Changing a nanobody against an HPt domain-containing protein

The target is an HPt domain-containing protein from Desulfovibrionaceae.

Target sequence: MGCEQLEIAQRYLTDQLALSPIELGGFIKEVTNSLQVLMDRLDEAIDEGDFEEIIISAHTLKGCLGNLGLVEMSMVAKNIELGAQSTSPAHLGCYFMRLKRELACLL

Starting nanobody, numbered sequentially along the chain: EVQLVESGGGLVQPGRSLTLSCAASGSISKYNLAGWYRQAPGKQRELVAAISDSGTTYADSVKGRFTISRDNAKNSIYLQMNSLRPEDTALYYCARFDLSPYFQIYWGQGTQVTVSS

Predicted starting complex, target first:
Amino acid sequence: MGCEQLEIAQRYLTDQLALSPIELGGFIKEVTNSLQVLMDRLDEAIDEGDFEEIIISAHTLKGCLGNLGLVEMSMVAKNIELGAQSTSPAHLGCYFMRLKRELACLL
Amino acid sequence: EVQLVESGGGLVQPGRSLTLSCAASGSISKYNLAGWYRQAPGKQRELVAAISDSGTTYADSVKGRFTISRDNAKNSIYLQMNSLRPEDTALYYCARFDLSPYFQIYWGQGTQVTVSS
């Protein structure tokens, strides 16, 4: 089973950035490390009910995913940000688990 | 923090040329990747040209007319736009890419290019 999110990001970055295949691999590795850090921050913030940190982490994650061309995943992060801004915990866990599931092969 | 300052936009007649400049402060990325993007009214932002240590990329609509270049001593990138057409009318943005501590794209505020009689 291939990694759909990886394929989308690779194609998007190739089209938008003038990277060689070798540079693209290193670039993707650095980005996935960054995504893992952001996912861990958001997970912890949700566990602690720290809505201010949820907003910050989700906003940053939304931007990073969008910059990779992962539009659908960026919208999931946006829903987490919006939910936390309304101080409604509804669906935050579900949206986060979807991010975790969909991004697993990239991370 | 990186600051990007664009210049060179304006109102020009079809068929004329313009050079856009983008100066960056500070060190950005070990990949030294940068590009020009544009957004026309009612449209999504799109790539115009990108440059890295390994080469350049152009949108099909501008190939042969636009040239991206870089002056590392001045920490600047340029976009030479020849044979301008009305459909090139847009707000043009410079972008620089950074991987630390998180993947970020730094955008300039934009410079308006209007091609009209």

However believable they seem, the structures and binding effects described here are computed, not measured.

What happens if the binder takes S54T in CDR2 and L99D in CDR3? It is predicted to bind more weakly. In the starting design, which remains the parent, S54 hydrogen-bonds to the target's E23 and L99 rests against its F27 and E30. The candidate cannot be placed reliably, but aspartate beside E30 would plausibly be repelled.

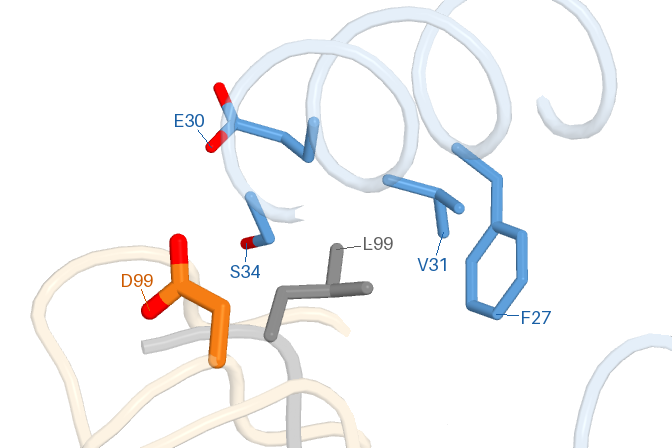
L99D near target F27, E30 and V31, with the old side chain gray, the new one orange and target residues blue. Here and below, any dashes link polar atoms that lie close in one sampled model; the description keeps to bonds found in a majority of the models.

How about Y102V and I105Q, both in CDR3? The predicted effect is negative. The parent's Y102 lies against target L38 and T60 and hydrogen-bonds to R41, while its I105 touches target N67. With no dependable model of the new complex, either change could be responsible.

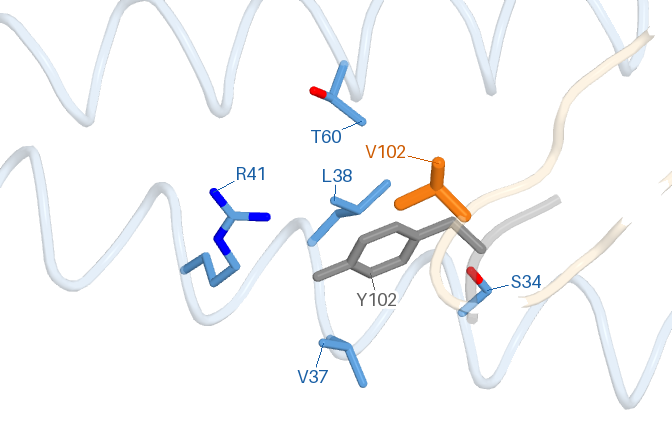
Y102V beside target L38, R41 and T60.

What does S54G do alongside L99F? Predicted binding is about the same, and the parent stays. Glycine keeps a hydrogen bond to target E23 through its backbone, so the serine side chain seems dispensable. Phenylalanine meets target F27 and E30, as leucine does, and adds V31 without evident benefit.

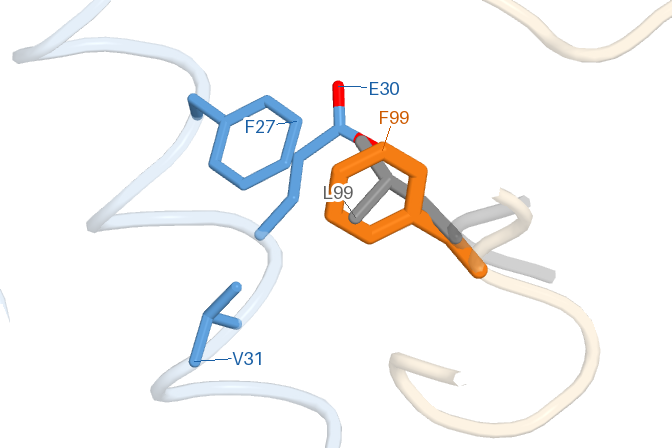
L99F with target F27, E30 and V31.

And L33I in CDR1, paired with Y102R? Weaker binding is predicted. The parent's L33 nestles against target L17 and L19, and its Y102 reaches target R41. Isoleucine branches differently, and arginine could bring like charges together, but the candidate's placement is too uncertain to confirm either explanation.

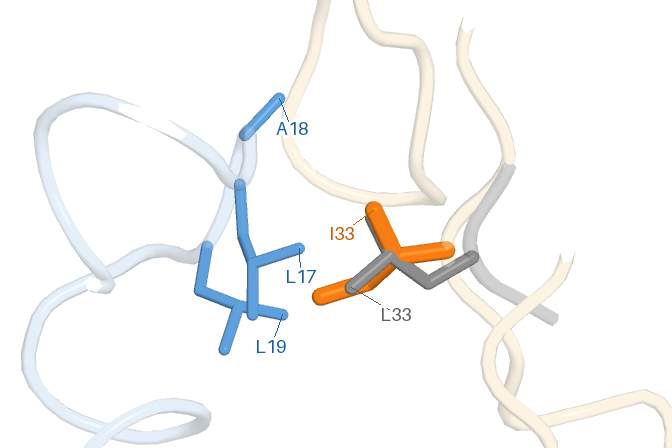
L33I laid onto the parent's pose, near target L17, A18 and L19.

What follows from Y102T and F103Q, neighbors in CDR3? The candidate is predicted to bind more weakly. Binder F103 sits among target F27, V31, N67 and L68, a largely hydrophobic patch, while Y102 covers target L38 and T60. No trustworthy structure emerges, though trading both rings for smaller polar groups probably sacrifices packing.

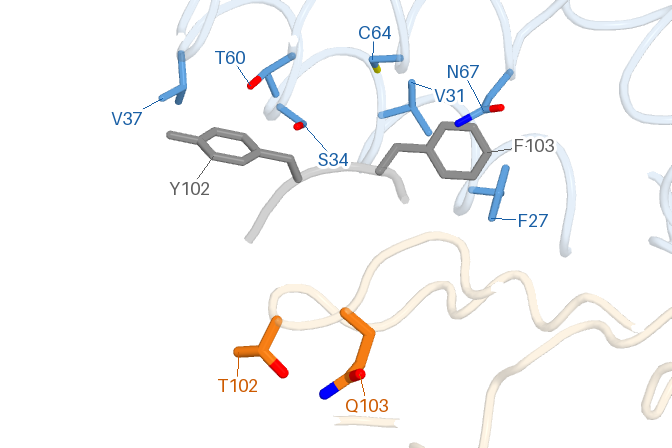
F103Q and Y102T laid onto the parent's pose, near target F27, V31, T60 and N67.

How does the binder fare with L33R and, in CDR3, F97V? It is predicted to bind far more tightly and becomes the parent. Where leucine lay on target L17 and L19, arginine lies along L19 and F27 and forms a salt bridge with E23. Its hydrocarbon stem and charged tip seem to suit an oily surface with an acidic edge. Valine at 97 keeps the contact with target L17 and adds F27.

Elsewhere, binder F103 gains target L13, while binder K30, Y31 and S54 lose, respectively, a salt bridge to E30, packing against F27 and a hydrogen bond to E23. The gains apparently outweigh these losses, although neither change can be credited alone.

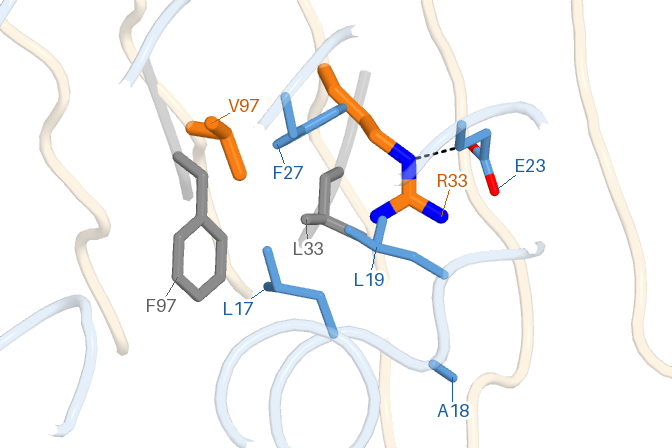
L33R and F97V among target L17, L19, E23 and F27.

On this parent, what comes of F103V with I105S? The predicted effect is strongly negative. F103 now touches target L13, F27, V31, C64, N67 and L68, and I105 touches target L17 and N67. The shorter replacements probably leave much of that surface uncovered, though the candidate has no reliable pose to inspect.

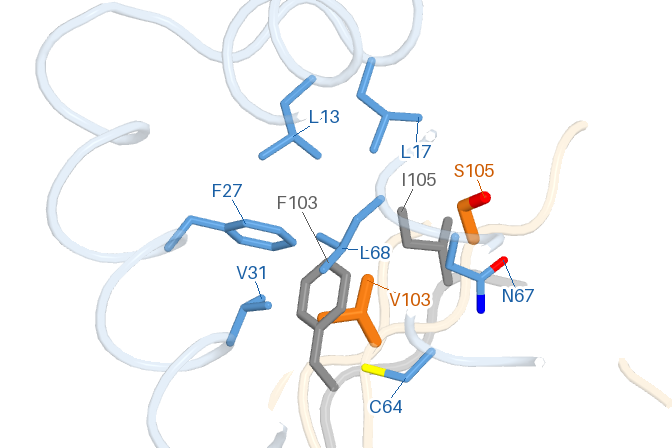
F103V and I105S near target L13, L17, F27 and N67.

Where do V97M and Q104H, both in CDR3, lead? To weaker predicted binding. Methionine meets target L17 and F27 just as valine does, but histidine only grazes target N67, to which glutamine was hydrogen-bonded. Binder R33 also loses target F27, and binder F103 loses L13, suggesting that the disturbance spreads to neighboring side chains.

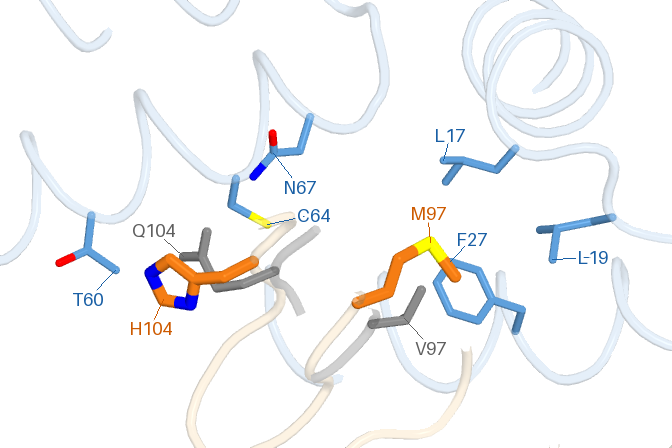
V97M and Q104H with target L17, F27 and N67.

What about V97I together with I105V? The predicted effect is roughly neutral, so the parent is kept. Position 97 still contacts target L17 and F27, and position 105 still contacts target L17 and N67. Both remain branched and hydrophobic, which may explain why the exchange is tolerated.

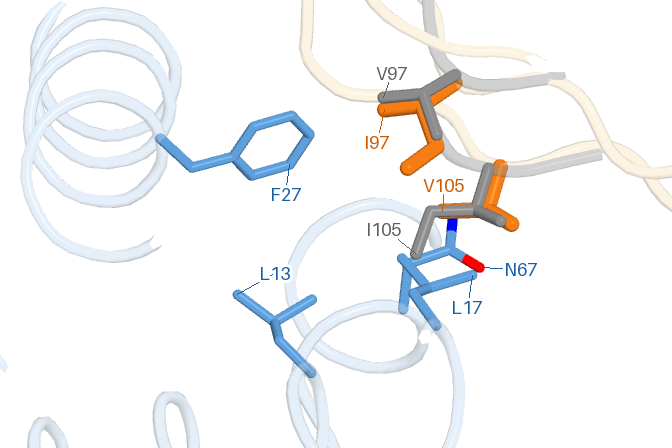
I105V and V97I beside target L13, L17, F27 and N67.

What if F103Q comes with I105W? The candidate is predicted to bind far more weakly, and its position on the target is unresolved. Glutamine removes the ring that lay among target L13, F27, V31 and L68. Tryptophan evidently does not compensate, and might itself crowd target L17 and N67, where isoleucine fitted.

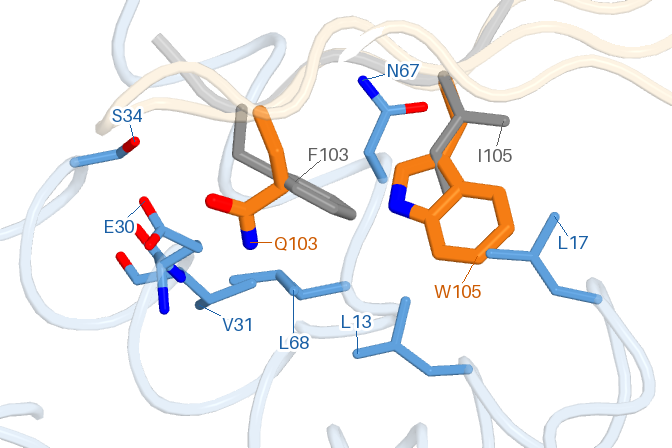
F103Q and I105W laid onto the parent's pose, near target L13, L17, V31 and N67.

How do V97P and Q104A compare with the parent? Their predicted effect is negative. Proline retains valine's contacts with target L17 and F27, but alanine cannot make glutamine's side-chain hydrogen bond and scarcely reaches target N67. Target F27 regains binder Y31 and loses binder R33. Both candidates lacking Q104 fall behind, hinting that its bond matters, though both also alter position 97.

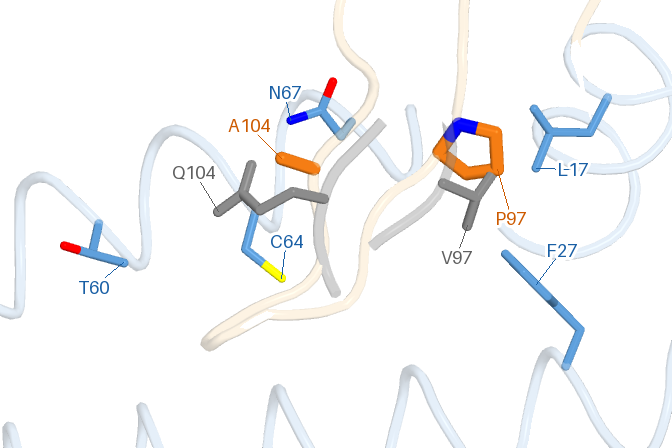
V97P and Q104A near target L17, F27 and N67.

What is the effect of N32L in CDR1 with S52T in CDR2? This candidate is predicted to bind more tightly and takes over as parent. Asparagine had no lasting contact, whereas leucine settles against target F27 and E30. Position 52 makes no steady contact before or after, so the added hydrophobic packing is the likelier cause, though it is not tested alone. In addition, framework R45 gains a hydrogen bond to the backbone of target Q16, binder L99 picks up target V31, and binder I105 leaves N67.

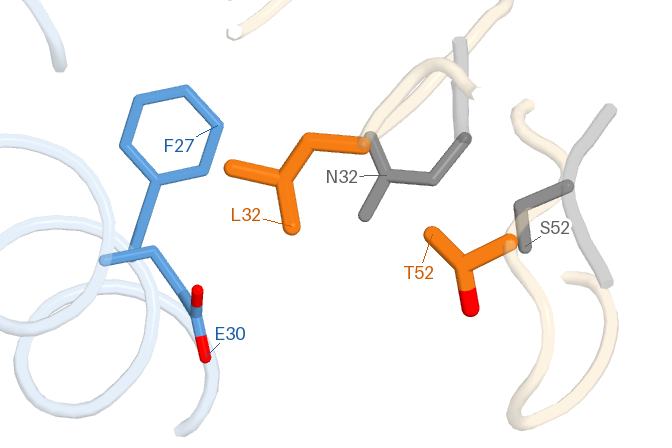
N32L and S52T, with target F27 and E30.

And if L32T arrives with F103S? Much weaker binding is predicted. The parent's L32 and F103 both press on target F27, and F103 extends across the surrounding hydrophobic patch. Small hydroxyl-bearing side chains would presumably cover this poorly, although no convincing complex is available to show it.

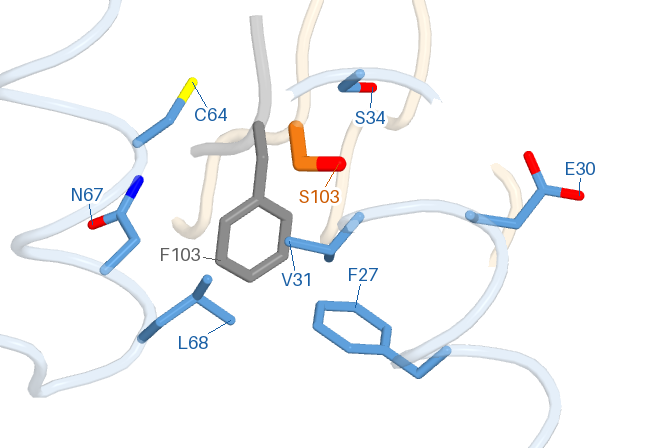
F103S among target F27, V31, C64, N67 and L68.

What changes when F103S is paired with L99Y instead? The predicted effect is again strongly negative, with the pose uncertain. Tyrosine replaces a leucine that touched target E30 and V31, and a ring there does not appear to make up for the one removed at 103.

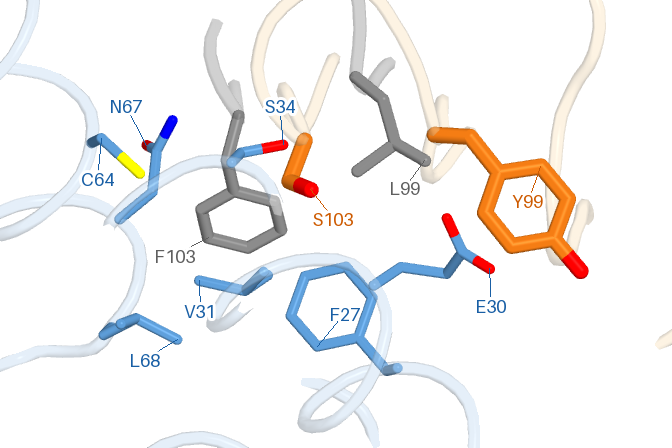
F103S and L99Y near target F27, E30, V31 and L68.

How does L99V play out with Y102K? The binder is predicted to bind more tightly, and both changes pass into the parent. Position 99 trades packing against target E30 and V31 for a backbone hydrogen bond to S34. Lysine at 102 keeps target T60 and exchanges L38 for C64, which binder F103 releases. Lysine's long stem may supply enough packing to make a ring unnecessary, but these contacts do not clearly explain the gain.

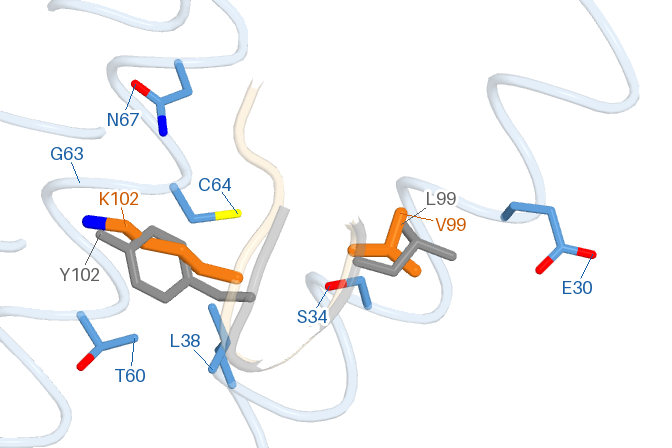
Y102K and L99V beside target S34, L38, T60 and C64.

What do V99A and K102T bring? Binding is predicted to weaken, so neither is kept. Alanine loses the backbone bond to target S34, and threonine swaps packing on target T60 and C64 for a backbone bond to N67. Binder S100, P101 and F103 pick up target S34, T60 and E30, respectively. However, R33 loses target F27, and F103 loses target L13 and its backbone bond to N67. The shorter side chains may let the loop shift unfavorably.

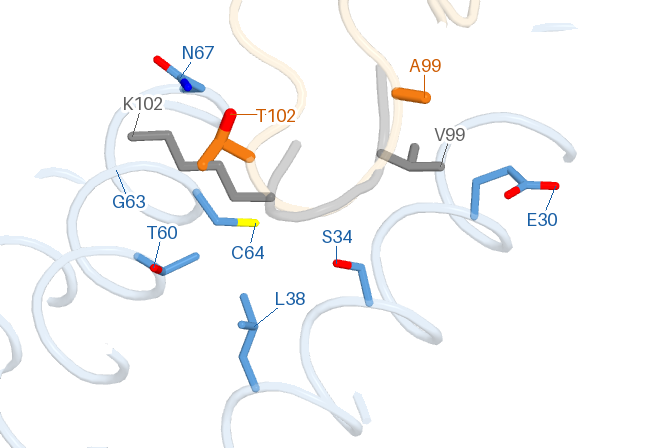
K102T and V99A near target S34, T60, C64 and N67.

The best design overall carries N32L, L33R, S52T, F97V, L99V and Y102K. Its interface is modelled with confidence, and it is predicted to bind far more tightly than the starting nanobody.

Final sequence: EVQLVESGGGLVQPGRSLTLSCAASGSISKYLRAGWYRQAPGKQRELVAAITDSGTTYADSVKGRFTISRDNAKNSIYLQMNSLRPEDTALYYCARVDVSPKFQIYWGQGTQVTVSS

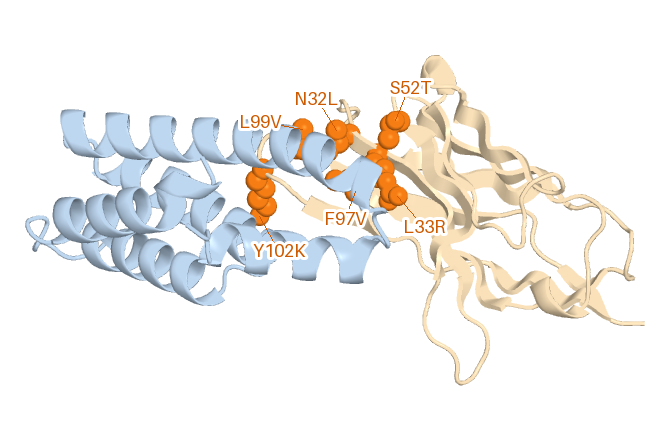
The whole final complex, with the target pale blue, the binder pale orange and side chains differing from the start as orange spheres.

What, then, does this target want from a binder? The predictions favor hydrophobic cover around its F27 and L17: phenylalanine at binder position 103, leucine at 32, and valine or isoleucine at 97 and 105. They favor arginine at 33, which joins that packing while pairing with target E23. Along the helices, they favor valine at 99 with lysine at 102, near target S34, T60 and C64, and the retention of glutamine at 104. Framework Y37 and R45 add hydrogen bonds to the target's backbone at L17 and Q16.

Because every change comes paired with another, the warnings are inferences too. The predictions argue against aspartate at 99, against shortening 99 and 102 to alanine and threonine, and against methionine or proline at 97 combined with the loss of Q104. Most consistently, they argue against a smaller or polar side chain at 103, since every candidate lacking that phenylalanine is predicted to bind more weakly.